The surface that this antibody Fv covered on the FeS cluster biogenesis domain-containing protein of Ligilactobacillus saerimneri took in a glycine-rich loop, neighboring strands and a helical stretch near the C terminus.

Target sequence: MAQITITPAALAILKQKELTDKTMLLITDDAGGKYSIDGGACSIGGKFSIIIVDELEPQYDIKLEGPEGINFYTSNYDMTFLGDGLKLDAKYGALRLSNSNKLLDTFLGIADAKDILAYLDDKSNTEVGNC

Starting Fv: VH: EVQLVQSGAEVKKPGASVKVSCKASGYKFGFRAIYWVRQAPGQGLEWIGEINKITDRNNFNEKFKSRATLTVDTSTSTAYLELSSLRSEDTAVYYCARESGYDYWGQGTLVTVSS VL: DIQMTQSPSSLSASVGDRVTITCKASQNILHILAWFQQKPGKAPKGLIRSASHLESGVPSRFSGSGSGTDFTLTISSLQPEDFATYYCQQAFTSLWTFGQGTKVEIK

Here is the predicted structure of the unmutated complex.
Amino acid sequence: MAQITITPAALAILKQKELTDKTMLLITDDAGGKYSIDGGACSIGGKFSIIIVDELEPQYDIKLEGPEGINFYTSNYDMTFLGDGLKLDAKYGALRLSNSNKLLDTFLGIADAKDILAYLDDKSNTEVGNC
Amino acid sequence: EVQLVQSGAEVKKPGASVKVSCKASGYKFGFRAIYWVRQAPGQGLEWIGEINKITDRNNFNEKFKSRATLTVDTSTSTAYLELSSLRSEDTAVYYCARESGYDYWGQGTLVTVSS
Amino acid sequence: DIQMTQSPSSLSASVGDRVTITCKASQNILHILAWFQQKPGKAPKGLIRSASHLESGVPSRFSGSGSGTDFTLTISSLQPEDFATYYCQQAFTSLWTFGQGTKVEIK
């Protein structure tokens, strides 16, 4: 059973950003998929994001058990990077993510899936080369 | 074709600020992170920070956090690095790069800080 | 911070030689390691990401291996155009760090 500890400081940021009662993904860009922001398969990994979604795709079937009103989900692939003993903290206005072994990210990204998908659908330039 | 074109060389006095631009073309600007790296003469590469507009991500090497500002202007497809309170050890070539396998780098901008 | 230590600092080799460069991380970074090539007066160029994935357009004589803390860049048959300095870089944490570089000189 996957769990996430959310400190009072991090919870305050989530509330300030009105993220309580939202369905959220906690994912790494290295995992790829339709919400990959910094390249997915072309990424060198190591960056994590909270993605706010309207609907939950089947691959995000792992719930990270945490405080009531906070609904984080992730995938089996993302769990390879997240590991055990997840903790979401905050310092200097930035969300920080760690597991029982190490600090994972010092400035967690936050994006709405609609914004990501809107950017992906917008025609502007030739697609990036072949990653 | 993806290109990152940086502004020209700068000569500054200690205590001044410099703002280096990085104009992107050939891809959907703002979708990918832009990161900044510098290289002092005869030295290795040093990461300064990154910015991603869509994820509101603006992360820095602690060494530069108090003096560096990263911004983007999506209307001109341009990223900016501003470094304040310059010192002689800030003399370096400054590079922008797009994080997608680190395959697209700007040509570099020499910033010289001298009395 | 995660320290990245490269070995050797420099080397000389002949065309056709097999060259290996190592990079050691101060803590486990899984496979989240990149290799860059930089020629004098030029911007760095990405060679390998995720320890072993060759970037587009990079000759197949380049390869990478390793995971955890120990990583290797190999050039199977050194060519004259491979004269350059090579850097490793971890991106496992959001605070990216580079190795100090390895200068490869061709006789």

All structures and binding effects described here were computed, and would need experiments to confirm them. Numbering runs sequentially along each chain. Antibody residues are marked heavy or light, and unmarked residues belong to the target. Each design was made from the best one so far, called the parent, and compared with it.

The first design changed heavy Asn52 to Pro and heavy Asp56 to Asn, which, per the model, greatly impaired recognition. In CDR-H2, heavy Asn52 had hydrogen-bonded to Asp38, while heavy Asp56 only grazed Phe107 and Ile110. The variant could not be placed reliably on the target. Proline cannot donate a hydrogen bond and may also have distorted the loop.

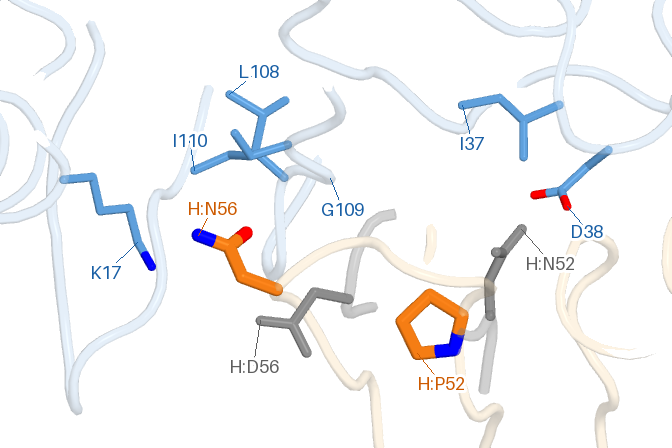
Heavy Asn52 to Pro and heavy Asp56 to Asn are overlaid on the parent's pose near Asp38 and Ile110, with old side chains gray, new ones orange and target residues blue. Here and below, any dashes link polar atoms that lie close in one sampled model; some don't hold up in repeat predictions, and the text doesn't count them.

With heavy Lys28 to Tyr and heavy Gly101 to Ile, the Fv was predicted to grip far less well. Heavy Lys28, in CDR-H1, had rested against Tyr119 and formed a salt bridge with Asp122, whereas heavy Gly101, in CDR-H3, had no lasting contact. Tyrosine could not preserve the charge pair, but no dependable structure emerged to show the cause.

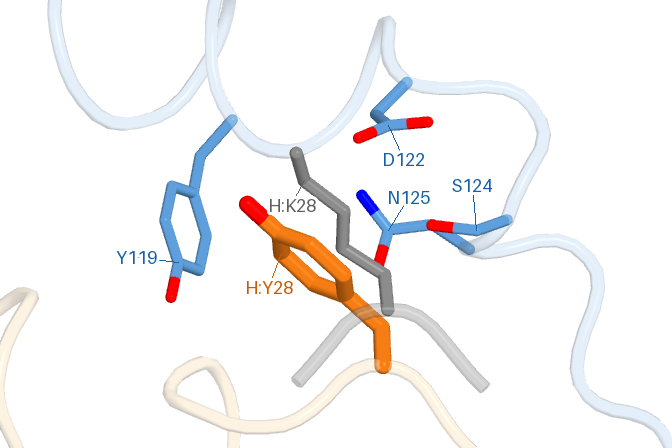
Heavy Lys28 to Tyr is shown beside Tyr119 and Asp122.

When heavy Glu50 to Leu, heavy Ile54 to Val, light Gln89 to Ser and light Ser94 to Lys were introduced, the computed verdict was severe impairment. Heavy Glu50 had paired with Lys47, heavy Ile54 had lain against Ile37, Ile116 and Tyr119, and light Ser94 had hydrogen-bonded to Asp105 and Thr106. Light Gln89 had merely brushed Ile44. With the new pose uncertain, no single loss could be blamed.

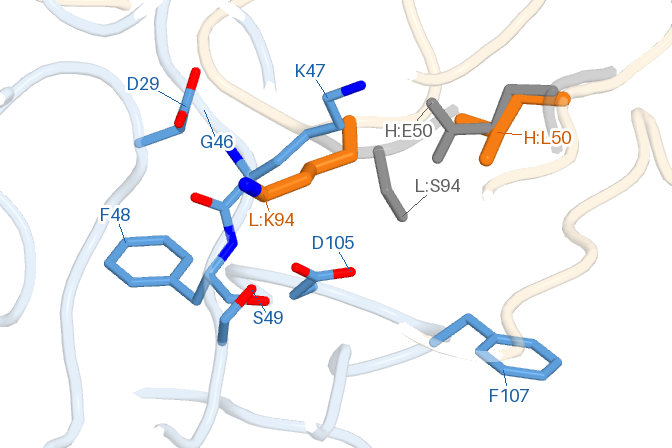
Light Ser94 to Lys and heavy Glu50 to Leu are overlaid on the parent's pose near Lys47 and Asp105.

The design combining heavy Arg32 to His, heavy Asp56 to Val, heavy Asn58 to Trp and heavy Ser100 to Trp looked like a far worse binder in the model. Only heavy Arg32 had made a substantial contact, a salt bridge with Glu127. The tryptophans may have crowded the interface, although no trustworthy complex was obtained.

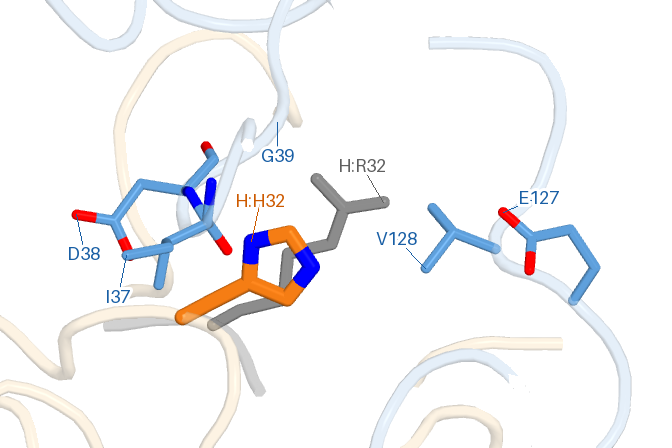
Heavy Arg32 to His is overlaid on the parent's pose near Asp38 and Glu127.

Carrying heavy Arg32 to Tyr and light Arg49 to Asn, the Fv was expected to fall far short of the parent. These replacements removed the charged partner of Glu127 and shortened a framework side chain that had leaned on Cys42 and Ile44. The new contacts remained unresolved.

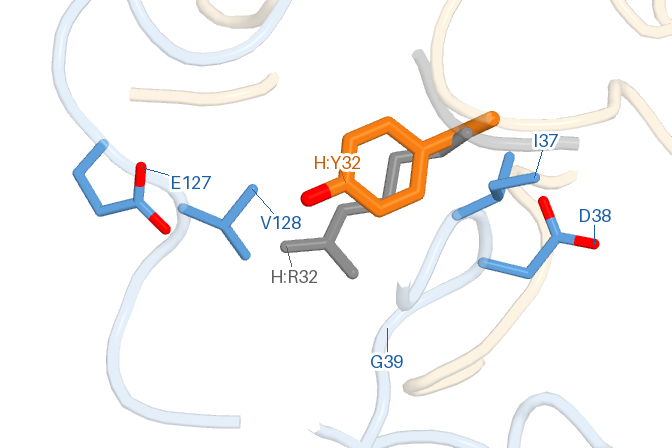
Heavy Arg32 to Tyr is overlaid on the parent's pose near Asp38 and Glu127.

Heavy Asp56 to Asn alone impaired recognition, according to the model. The amide gained a hydrogen bond to the Ile110 backbone and heavy Arg57 settled against Gly109, but light Ser94 lost its packing with Asp105. A local gain therefore did not guarantee a better interface.

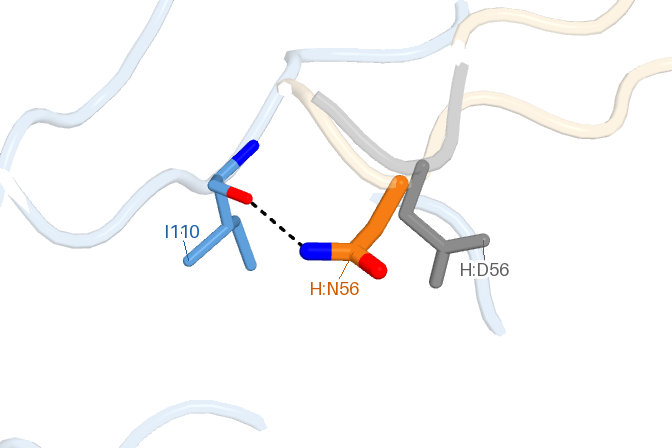
Heavy Asp56 to Asn is shown beside Ile110.

With heavy Glu50 to Phe, the predicted grip was much weaker, and no convincing pose was found. This single replacement suggested that Lys47 needed its acidic partner, or that the site had no room for a ring.

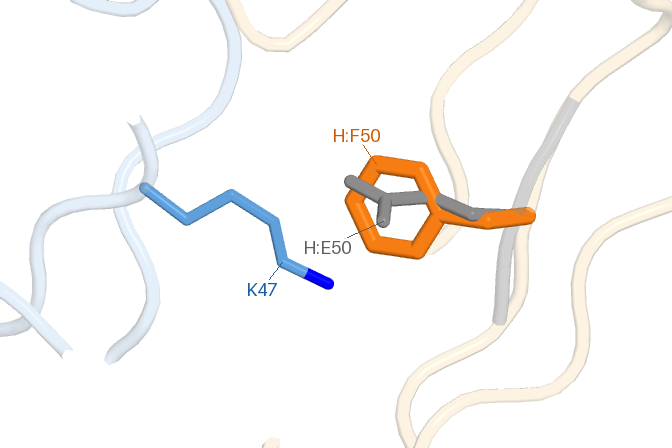
Heavy Glu50 to Phe is overlaid on the parent's pose beside Lys47.

For light Arg49 to Val, the computed verdict was impairment. Arginine had lain along Cys42 and Ile44, whereas valine only skimmed Cys42 and Cys131, probably because it was too short to cover the loop.

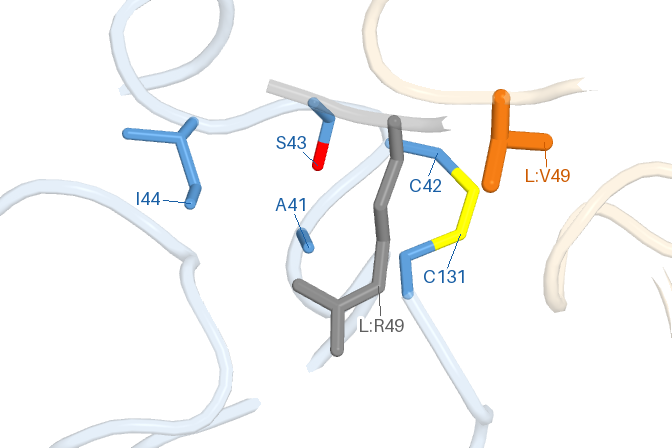
Light Arg49 to Val is shown near Cys42, Ile44 and Cys131.

The design with heavy Arg32 to Tyr, heavy Thr55 to Tyr, heavy Asp56 to Asn and light Ser50 to His was modelled as a far better binder, and became the parent. Heavy Tyr55 kept threonine's main-chain hydrogen bond with Ile110, nestled against Ile37, Ile51 and Ile116, and hydrogen-bonded to the backbone of target Tyr35 and Ile37. Its ring and hydroxyl seemed suited to a hydrophobic patch edged by backbone.

Light His50 reached Ala41 and turned a faint contact with Ser43 into a hydrogen bond to its backbone. Heavy Tyr32 exchanged the Glu127 salt bridge for packing against Asp38, and heavy Asn56 again bonded to Ile110. Credit belonged to the group, especially as those last two replacements had already appeared in poorer designs.

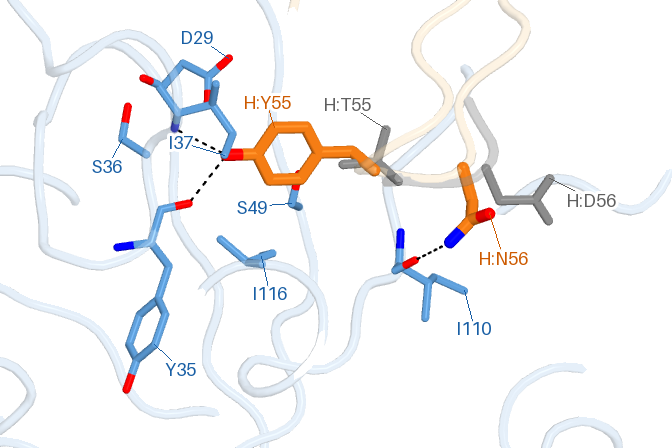
Heavy Thr55 to Tyr and heavy Asp56 to Asn are shown with target Tyr35, Ile37, Ile110 and Ile116.

Per the model, heavy Tyr55 to Val, heavy Glu99 to Gly, light His31 to Arg and light Phe92 to Ile left recognition about the same, and the parent was retained. Heavy Val55 kept the Ile110 bond and touched Ile37, but lost tyrosine's other hydrogen bonds. Light Ile92 held Lys102 but released Phe81 and Leu104, while light position 31 contributed little either way. Removing heavy Glu99 sacrificed a salt bridge with Lys47 but also withdrew a negative charge from Asp29 and Asp38. That relief, with new hydrogen bonds to Asp38 from heavy Ala33 and heavy Tyr35, may have offset the losses.

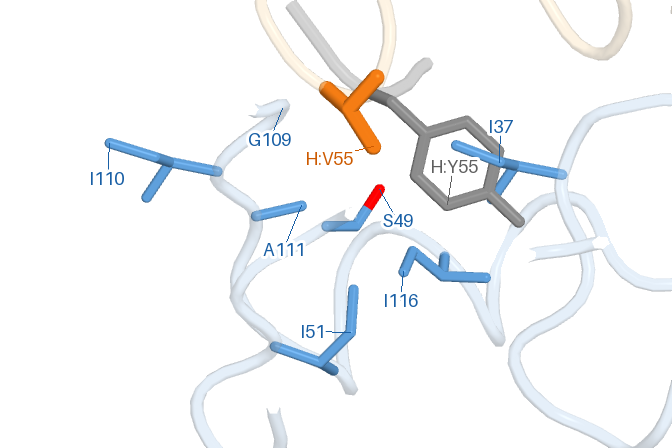
Heavy Tyr55 to Val is shown near Ile37, Gly109, Ile110 and Ala111.

With light Ala91 to Ser, the Fv was predicted to hold the target less well. This CDR-L3 alanine had fitted against Ile44 and Gly45 and shared a main-chain hydrogen bond with Gly46. Serine scarcely reached Gly46, suggesting that a hydroxyl disturbed the close fit.

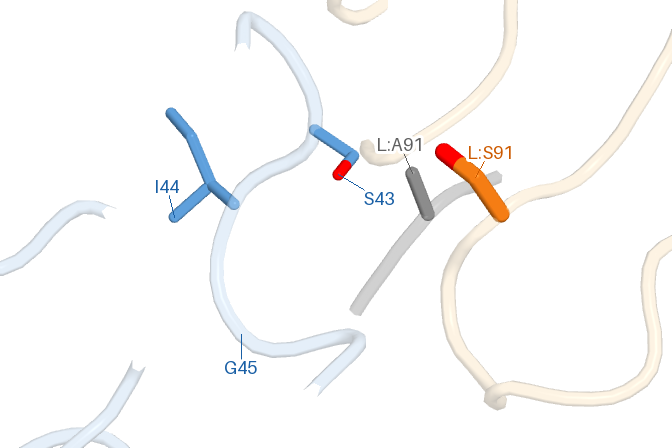
Light Ala91 to Ser is shown beside Ser43, Ile44 and Gly45.

Introducing heavy Lys28 to Phe and heavy Gly101 to Phe weakened computed binding. Heavy Phe28 lay against Tyr119, Asp122 and Lys123, and heavy Phe101 reached Cys42, Gly129 and Cys131. The added packing apparently did not repay the loss of the Asp122 salt bridge and of contacts elsewhere with Ile37 and Ile44.

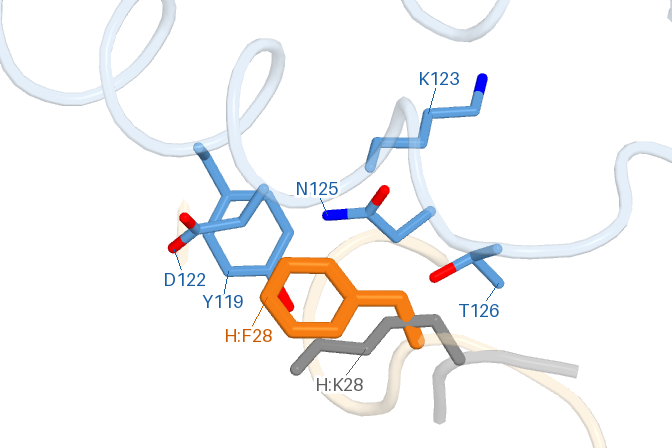
Heavy Lys28 to Phe is shown near Tyr119, Asp122 and Lys123.

The light Gln27 to Asp design looked like a better binder in the model and was carried forward. Both side chains rested against Lys102 from CDR-L1, so packing did not explain the gain, although an acid plausibly suited that lysine. Elsewhere, heavy Glu99 no longer sat close to Asp38, and light Arg49 released Cys42.

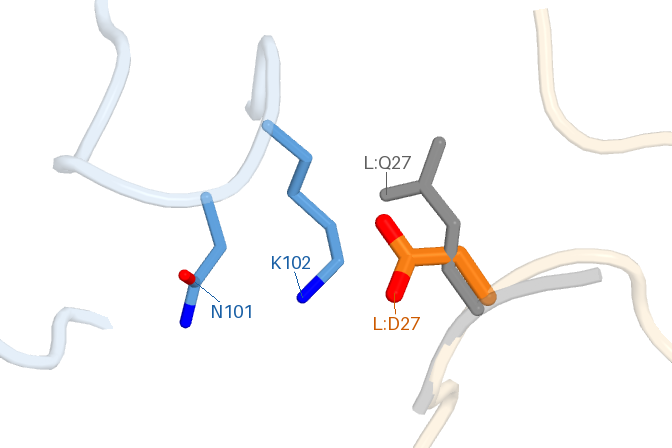
Light Gln27 to Asp is shown beside Asn101 and Lys102.

With heavy Phe31 to Leu and heavy Asn52 to Ile included, the Fv was expected to outbind the parent, and so replaced it. Heavy Leu31 preserved packing with Tyr119, Asp122 and Lys123, traded Glu127 for Thr126, and hydrogen-bonded through its backbone to Tyr119. Heavy Ile52 pressed against Lys47, which asparagine had hardly reached, perhaps using the lysine's hydrocarbon stem. Either replacement could have supplied the gain.

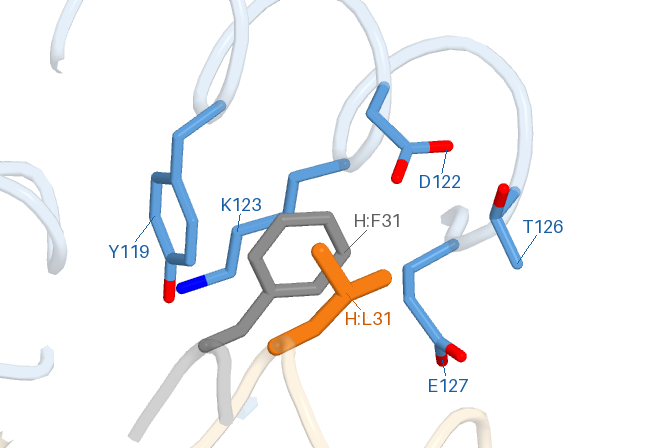
Heavy Phe31 to Leu is shown with Tyr119, Asp122, Lys123 and Thr126.

Heavy Leu31 to Val, heavy Ile52 to Leu, heavy Asn58 to His and light Asn28 to Asp together impaired predicted recognition. Heavy Val31 retained only Lys123, and light Asp28 lost a backbone hydrogen bond to Lys102. These losses seemingly outweighed the new packing of heavy Leu52 with Ile37 and heavy His58 with Phe107.

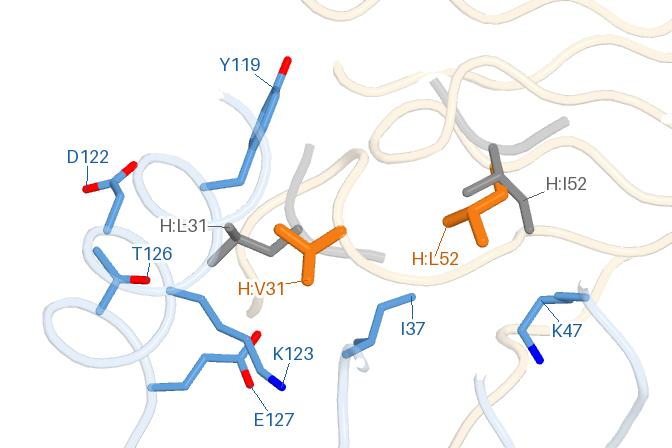
Heavy Leu31 to Val and heavy Ile52 to Leu are shown near Ile37, Lys47, Tyr119 and Lys123.

With heavy Arg98 to Ile and light Ser94 to Glu, the modelled grip was far weaker. Heavy position 98 had little contact before or after. Light Ser94, however, had hydrogen-bonded with Leu104, Asp105 and Thr106, and glutamate replaced that network with a negative charge beside Asp105, making it the likelier cause.

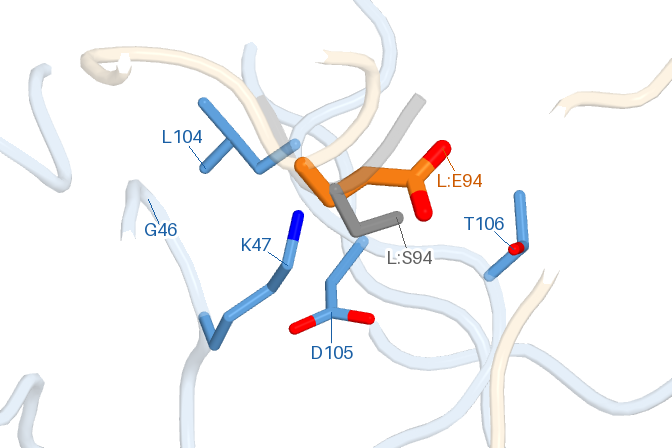
Light Ser94 to Glu is shown beside Leu104, Asp105 and Thr106.

The best design overall, predicted to bind far better than the start, carried Phe31 to Leu, Arg32 to Tyr, Asn52 to Ile, Thr55 to Tyr and Asp56 to Asn in the heavy chain, and Gln27 to Asp and Ser50 to His in the light chain.

Final Fv: VH: EVQLVQSGAEVKKPGASVKVSCKASGYKFGLYAIYWVRQAPGQGLEWIGEIIKIYNRNNFNEKFKSRATLTVDTSTSTAYLELSSLRSEDTAVYYCARESGYDYWGQGTLVTVSS VL: DIQMTQSPSSLSASVGDRVTITCKASDNILHILAWFQQKPGKAPKGLIRHASHLESGVPSRFSGSGSGTDFTLTISSLQPEDFATYYCQQAFTSLWTFGQGTKVEIK

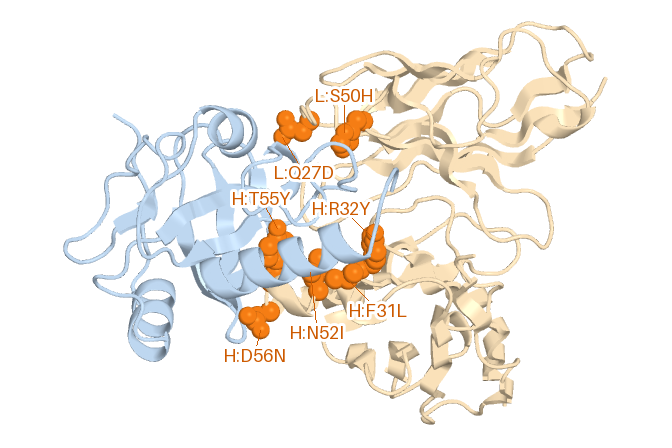
The final complex shows the target in pale blue and the Fv in pale orange, with replaced side chains as orange spheres.

For this target, the predictions favored complementary charges: heavy Lys28 facing Asp122, heavy Arg57 facing Asp105, and light Asp27, which formed a salt bridge with Lys102 in the final model. They also favored hydrophobic side chains, with heavy Leu31 against the helix, heavy Ile52 against Lys47, and heavy Ile54 and heavy Tyr55 around Ile37, supported by heavy Tyr32 and light His50. These were judged only in groups, and valine at heavy 55 was tolerated in one combination. The target's loops appeared to prefer small partners, namely light Ala91 by Gly45 and the hydrogen-bonding light Ser94 by Asp105. The predictions argued against a charge at light 94, a hydroxyl at light 91, a short side chain at light 49, a hydrophobic replacement for heavy Glu50, and an aromatic ring in place of heavy Lys28.